Nanobody replacements against a BON domain-containing protein

The surface covered by this nanobody lay mostly on the strands of a BON domain-containing protein from Actinomycetes. It included an acidic patch, a proline-bearing loop and a stretch of backbone open to hydrogen bonding. All structures and outcomes here were computed, so they describe predicted binding rather than measurements.

Target sequence: MLDALPVTDIGKPYKLTLRADATRRAIAEALAPFNGVTVDAVIEDGTVVAIVTLMSEVDKTRVTATLSRYTVPFRLTFQGNS

Starting nanobody: QVQLQESGGGLVQPGGSLRLSCAASGDISNIYAMGWYRQAPGHQRELVAVKFVNGVTKYTESVKGRFTISRDNARKMVYLQMNSLKPEDTAVYYCNARDGLASGYGTEPDKYWGQGTQVTVSS

The predicted pose of the binder on its target:
């Protein structure tokens, strides 16, 4: 019914959602110098994983190097290569 | 390419302990998580434990408090310490690695698997 255990104040899903948004913003800020980069974040097995989408592979090495300063799990993907 | 090789399986009595090892080789620079799965006869492969590069770990409920995943980055090893083993833990155990560099345009991680090591818990 409408009654549920009060998990939202201290529950892992609520804290993970806030952490995912904070991670997305921090990574997006760190990658602002790169053109055409978009950043999202997902919850995978209880932790945040950043999803970084590049326009092409040209920026792969530099983006990876920039992100190596952080201990955040991330995946790189590509919108498509022309 | 990443290659994974498990070791440490065997036959053990209920209540006993085993330590599984997984040696990783190849280019692991973009691996963001390593873990262990298991598959018992007649069952689908299931997650046992996973450890992310940020230190976060997850265990399936049935092994919490009994199993511990750990990692030795210098030696490219991941371990699964299994204590208080039960017959229900009998399975082939597989090491797994999740690669952060997509090989294509999808958002799903590429996963690498070892060949597996048998763990049998029998009275």
């Amino acid at each position: 019914m409408l009654d549920a255990l009060p998990v939202t104040d201290i529950g892992k899903p609520y804290k993970l959602t806030l952490r995912a948004d904070a991670t997305r913003r921090a990574i997006a800020e760190a990658l602002a110098p790169f053109n055409g980069v978009t950043v999202d974040a997902v919850i995978e097995d209880g932790t945040v994983v950043a999803i970084v989408t590049l326009m092409s592979e040209v920026d792969k090495t530099r983006v990876t190097a920039t992100l190596s300063r952080y201990t955040v799990p991330f995946r790189l993907t590509f919108q498509g290569n022309s | 390419q990443v290659q994974l090789q498990e070791s440490g399986g065997g036959l053990v009595q209920p209540g006993g302990s085993l330590r599984l090892s997984c040696a990783a080789s190849g280019d692991i620079s973009n691996i963001y998580a390593m873990g262990w799965y298991r598959q018992a006869p007649g069952h689908q492969r299931e997650l046992v434990a996973v450890k992310f590069v940020n230190g976060v770990t997850k265990y399936t409920e049935s092994v919490k408090g009994r199993f511990t995943i750990s990692r030795d980055n210098a030696r490219k090893m991941v371990y699964l310490q299994m204590n208080s083993l039960k017959p229900e833990d009998t399975a082939v155990y597989y090491c797994n690695a999740r690669d952060g560099l997509a090989s294509g345009y999808g958002t799903e991680p590429d996963k690498y698997w070892g060949q597996g090591t048998q763990v049998t818990v029998s009275s």

Numbering is sequential along each chain, with no antibody scheme. At the start, the binder's CDR1 set Y32 among target E44, V49, P73 and R75. CDR2 covered target D45, T47 and P73, while CDR3 reached the acidic pair E44 and D45 and ran along target residues 75 to 80. Each round altered the current lead, initially this starting design.

1. The first round tried A102Y+Y105F in CDR3, and the predicted effect was strongly negative. Binder A102 had formed a backbone hydrogen bond with target L76 and rested against T77, while binder Y105 lay on target F78, Q79 and G80. The variant could not be placed reliably. A tyrosine may have been too bulky so near the strand, though neither replacement was tested alone.

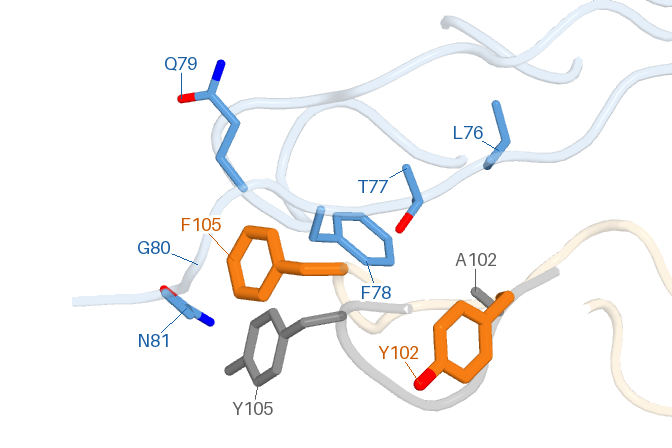
A102Y+Y105F near target L76 to N81, with old side chains gray, new ones orange and target residues blue. Here and below, any dashes link polar atoms that lie close in one sampled model; a bond that most other predictions lack is treated as absent in the text.

2. N54L+G106S, in CDR2 and CDR3, had a large negative predicted effect. Binder N54 had hydrogen-bonded to target T47 and touched P73, and the backbone of binder G106 had bonded to target T77. No dependable pose emerged. Leucine cannot supply asparagine's side-chain hydrogen bond, and serine restricts a backbone more than glycine, so either could have mattered.

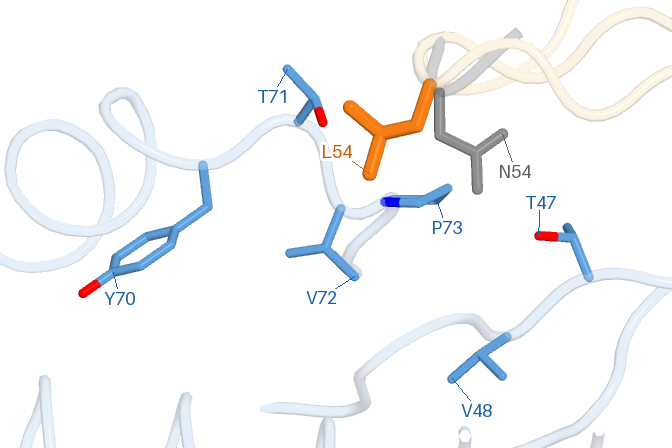
N54L beside target T47, T71 and P73.

3. For Y32F+Y105H, the prediction was sharply negative, and the binding position became uncertain. Phenylalanine kept the ring of binder Y32 but lacked its hydroxyl, the likely source of hydrogen bonds to target E44 and R75. Histidine also changed the binder ring lying on target F78, which left the blame shared.

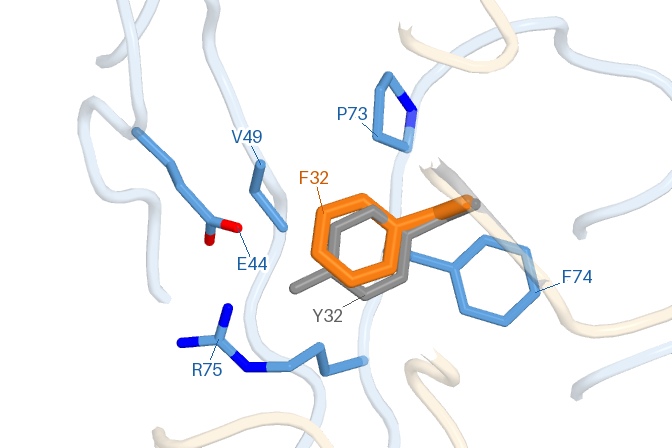
Y32F among target E44, V49, P73 and R75.

4. V56I+K58R, both in CDR2, came with a heavily negative predicted effect. Binder I56 still touched target T47. Binder R58 reached the backbone of target G46 but lost lysine's salt bridge to D45, and the bond from binder N54 to target T47 disappeared. Keeping a positive charge had not preserved the charge pair.

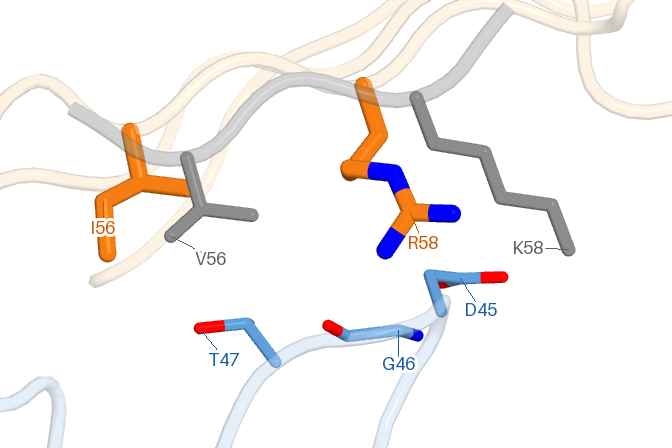
V56I+K58R beside target D45, G46 and T47.

5. With N54G+K111Q, the predicted effect was negative. Glycine gave up binder N54's contacts with target T47 and P73 and only grazed T71, while binder K58 lost its salt bridge. Binder position 111, in CDR3, had no lasting contact before or after, making the missing asparagine the likelier cause.

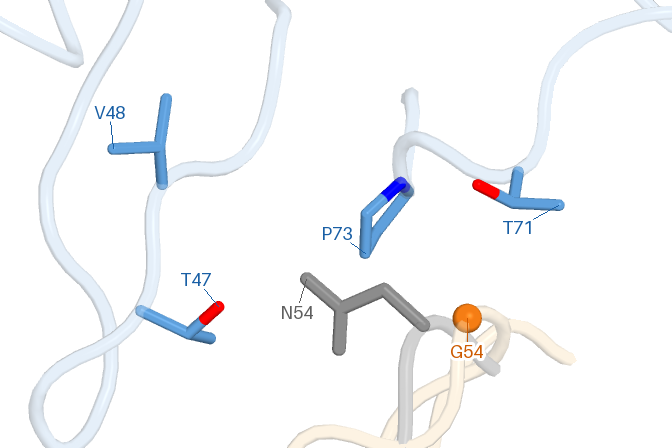
N54G near target T47, T71 and P73.

6. G104V+Y105N in CDR3 proved strongly negative in the prediction. Valine, like glycine, only brushed target T77 and F78, and asparagine kept none of tyrosine's packing. Further off, binder Y32 lost its bond to target R75, binder K58 its salt bridge, and binder G106 its bond to target T77. The disturbance had apparently spread across the interface.

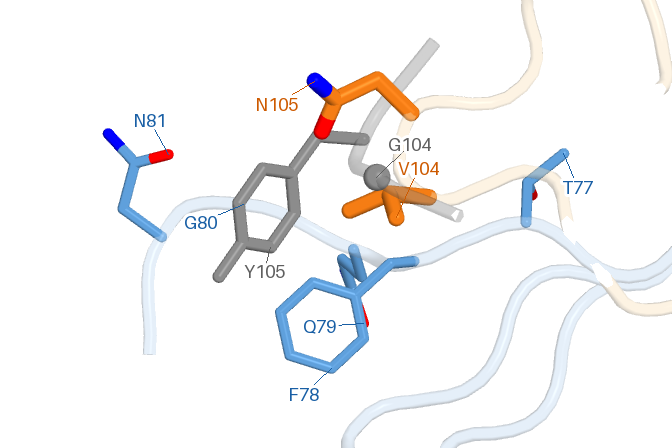
G104V+Y105N alongside target T77 to N81.

7. Next came N30D+P109A, in CDR1 and CDR3, whose predicted effect was very negative. Binder N30 had scarcely reached target T64, and binder P109 had rested on target R75. The variant had no trustworthy pose. Losing proline may have loosened CDR3, although the new charge could also have contributed.

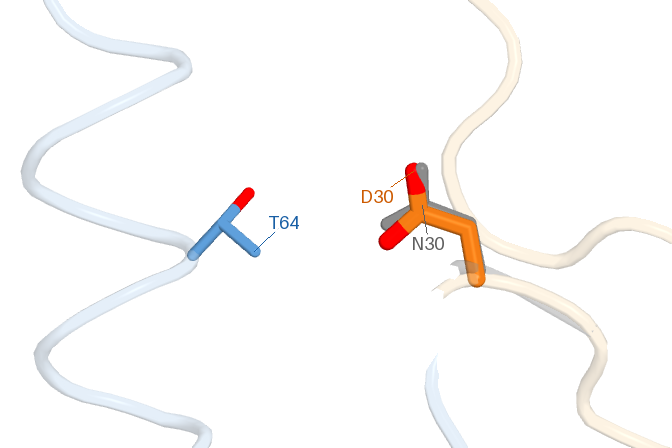
N30D near target T64.

8. N30V+Y105D had a positive predicted effect and became the current lead. Binder V30 still only grazed target T64, and binder D105 traded tyrosine's packing for faint contact with target I51 and T77. The backbone bond from binder G106 moved from target T77 to R75, and binder P109 gained contact with target E44. CDR3 may have settled better, but the new side chains' own contacts did not explain the gain.

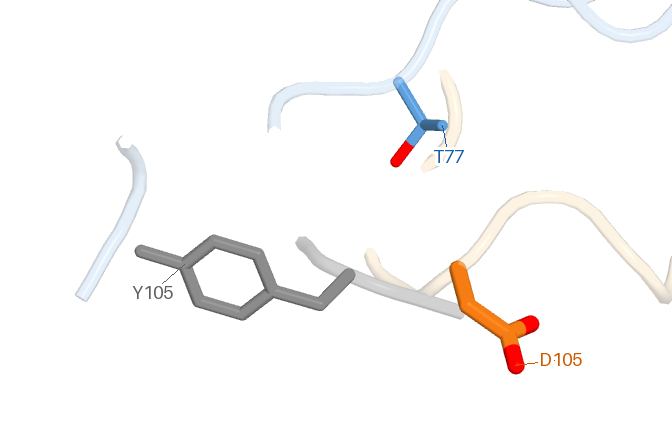
Y105D near target T77.

9. The predicted effect of Y32P+G100Q was strongly negative, with no reliable placement on the target. Proline removed the ring and hydroxyl that had engaged target E44, V49, P73 and R75. Glutamine added a side chain to binder G100, in CDR3, whose backbone had bonded to target L76. Either change could have undone an anchor.

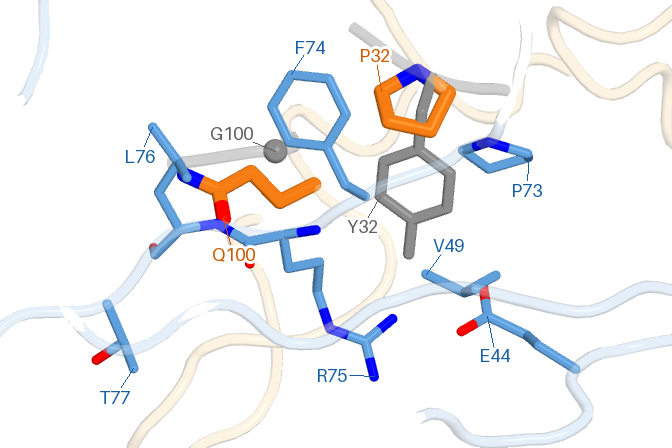
Y32P+G100Q facing target E44, V49 and P73 to T77.

10. V30I+R98L also gave a large negative predicted effect, and the pose was unresolved. Binder V30 had been peripheral, whereas binder R98, in CDR3, had formed salt bridges with target E44 and D45. Leucine offered those acids no countercharge, the more plausible source of the loss.

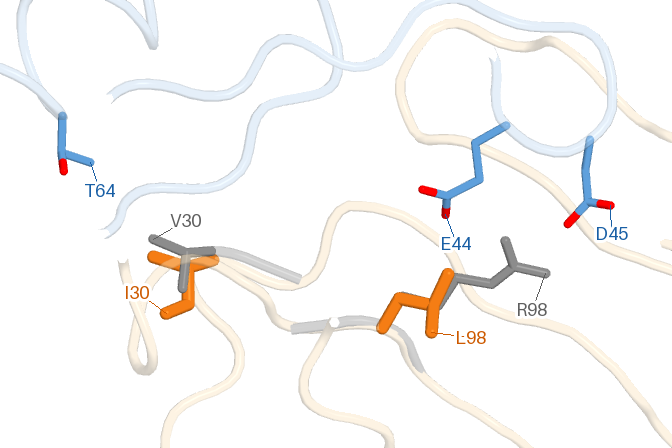
V30I+R98L with target E44, D45 and T64.

11. D99E+G100R changed two CDR3 neighbors, to a sharply negative predicted effect. Binder D99 had only skimmed target R75, while binder G100 had paired with the backbone of target L76. No firm pose was found. That close approach may have left little room for arginine.

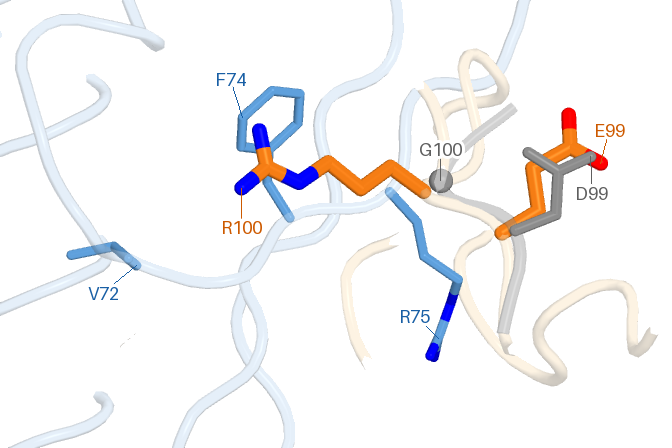
D99E+G100R near target V72, F74 and R75.

12. For V56T+G100Q, the predicted effect was again very negative and the placement uncertain. Threonine made the binder's contact point for target T47 more polar. Every variant that replaced binder G100 had lost its pose, suggesting a need for glycine's small size or flexibility, although each carried another replacement.

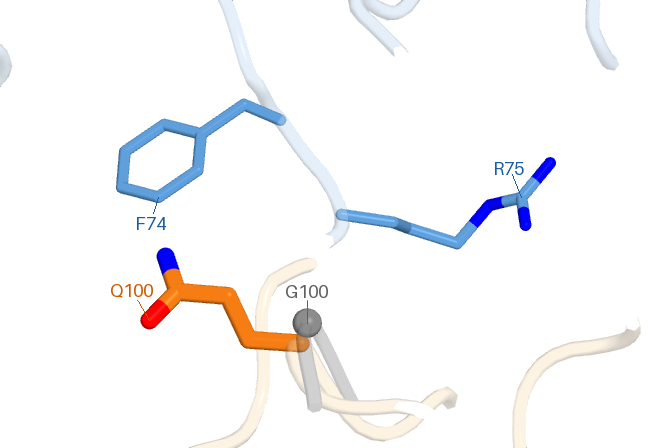
G100Q beside target F74 and R75.

13. F52W+L101Y, in CDR2 and CDR3, was strongly negative in its predicted effect. Binder W52 kept phenylalanine's packing on target E44, D45, T47 and P73 and added a hydrogen bond to E44. Binder Y101 retained target L76, reached K60 and bonded to T64, while binder P109 lost touch with target E44. The contacts did not explain the decline, and extra hydrogen bonds were no guarantee of improvement.

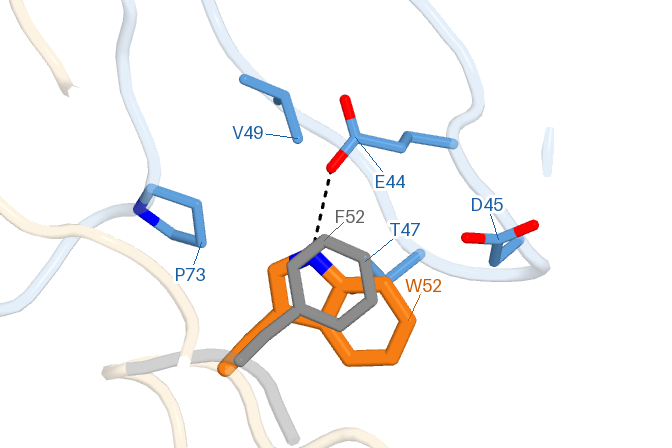
F52W against target E44, D45, T47, V49 and P73.

14. Y32W+E108Y brought a large negative predicted effect and no credible pose. Tryptophan is broader than tyrosine and lacks its hydroxyl, so it may have fitted poorly between target E44 and R75. Binder E108, in CDR3, had hardly touched target R75, but replacing it also removed a nearby complementary charge.

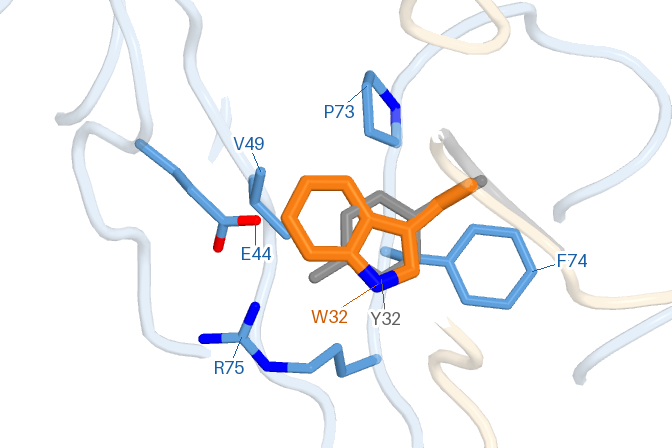
Y32W among target E44, V49, P73 and R75.

15. For V30L+V53T, in CDR1 and CDR2, the predicted effect was positive, and the variant became the current lead. Binder L30 packed against target F74, where valine had only grazed T64. Binder T53 eased off target P73, binder L101 moved from target L76 to F78, and binder P109 left target E44. Leucine's hydrophobic contact was a plausible benefit, though its share could not be separated from threonine's.

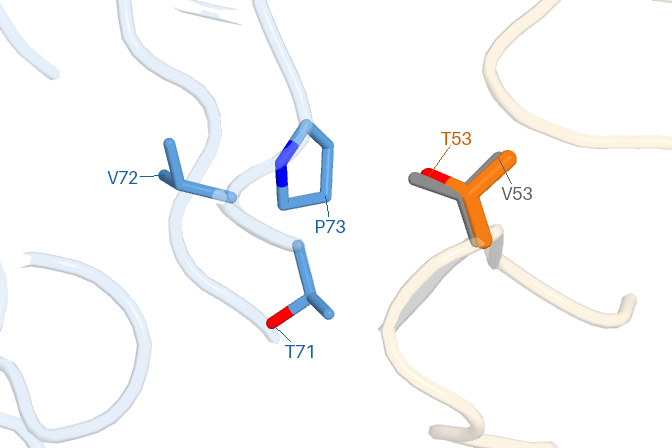
V53T beside target T71, V72 and P73.

16. L30N+F52Y turned the predicted effect steeply negative. Binder N30 bonded to target K60 instead of packing on F74, and binder Y52 kept target T47 and P73 and gained V49 but left E44 and D45. The nanobody shifted, and its Y32 lost target V49, P73 and the bond to R75. Since the starting design also had N30, the added hydroxyl at 52 was the stronger suspect.

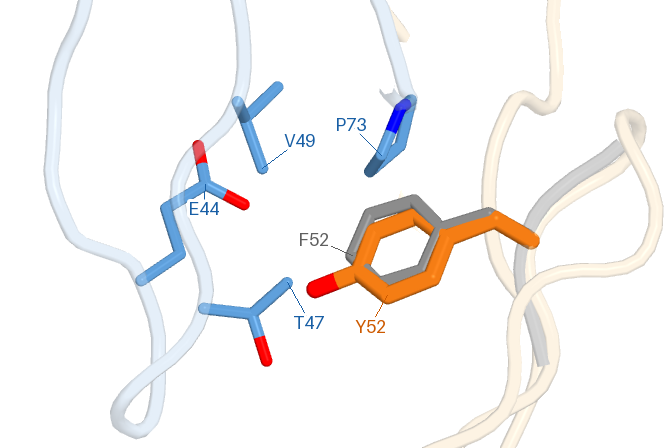
F52Y near target E44, T47, V49 and P73.

17. With Y32W+A102T, the prediction was strongly negative and the pose again undetermined. Tryptophan once more displaced the binder's well-connected tyrosine. Threonine put a branched side chain where the binder's backbone had paired with target L76, possibly hindering that pairing.

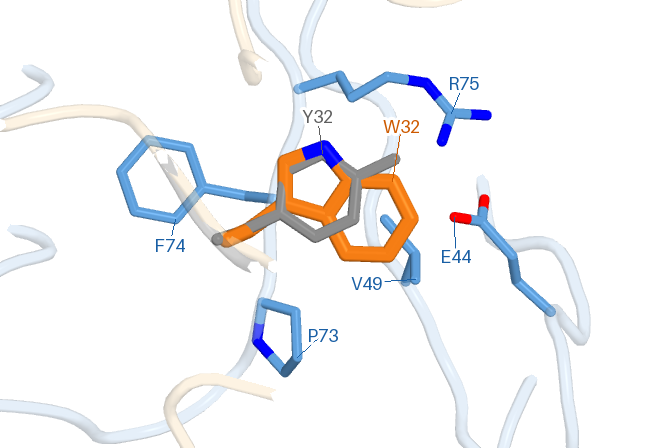
Y32W with target E44, V49, P73, F74 and R75.

18. L30H+D105N had a large negative predicted effect. Binder H30 left target F74 and just brushed F78, while binder N105 held no lasting contact. The nanobody shifted, gaining bonds to target D45 and V72, but its Y32 lost target V49, P73 and the bond to R75. Those gains seemingly could not offset the weakened central contacts.

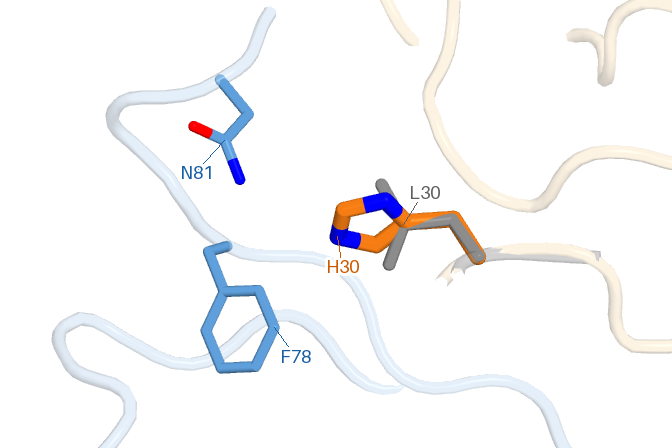
L30H near target F78 and N81.

The best design came from round 15 and carried N30L+V53T+Y105D relative to the start. Its interface was confidently modelled, and the overall predicted effect on binding was strongly positive.

Final nanobody: QVQLQESGGGLVQPGGSLRLSCAASGDISLIYAMGWYRQAPGHQRELVAVKFTNGVTKYTESVKGRFTISRDNARKMVYLQMNSLKPEDTAVYYCNARDGLASGDGTEPDKYWGQGTQVTVSS

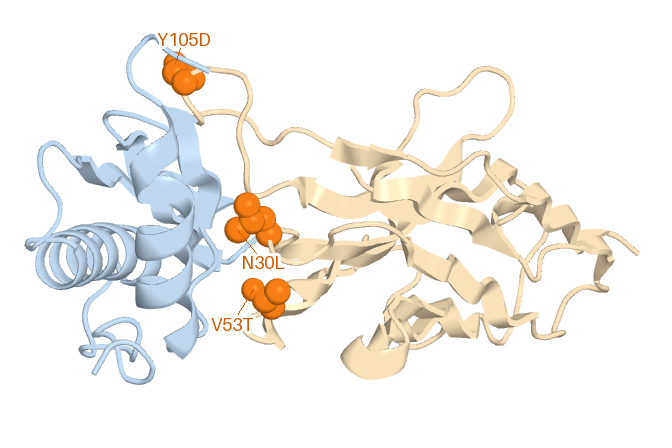
The final complex, with the target pale blue, the binder pale orange and the side chains that differ from the start as orange spheres.

The predictions favored a binder that met target E44 and D45 with positive charges, arginine at 98 and lysine at 58. They favored tyrosine at binder 32, packing and hydrogen-bonding between target E44 and R75, phenylalanine at 52 over target T47 and P73, and asparagine at 54 bonding to T47. Along target R75 to T77, the preferred CDR3 used backbone hydrogen bonds, with small residues at 100, 102, 104 and 106 and proline at 109.

The gains came at the edges, with binder L30 against target F74 and lightly contacting polar residues at binder 53 and 105. Because replacements came in pairs, these preferences remained inferences. The predictions argued against replacing binder Y32, enlarging F52, crowding the strand-pairing backbone or giving up the salt bridges.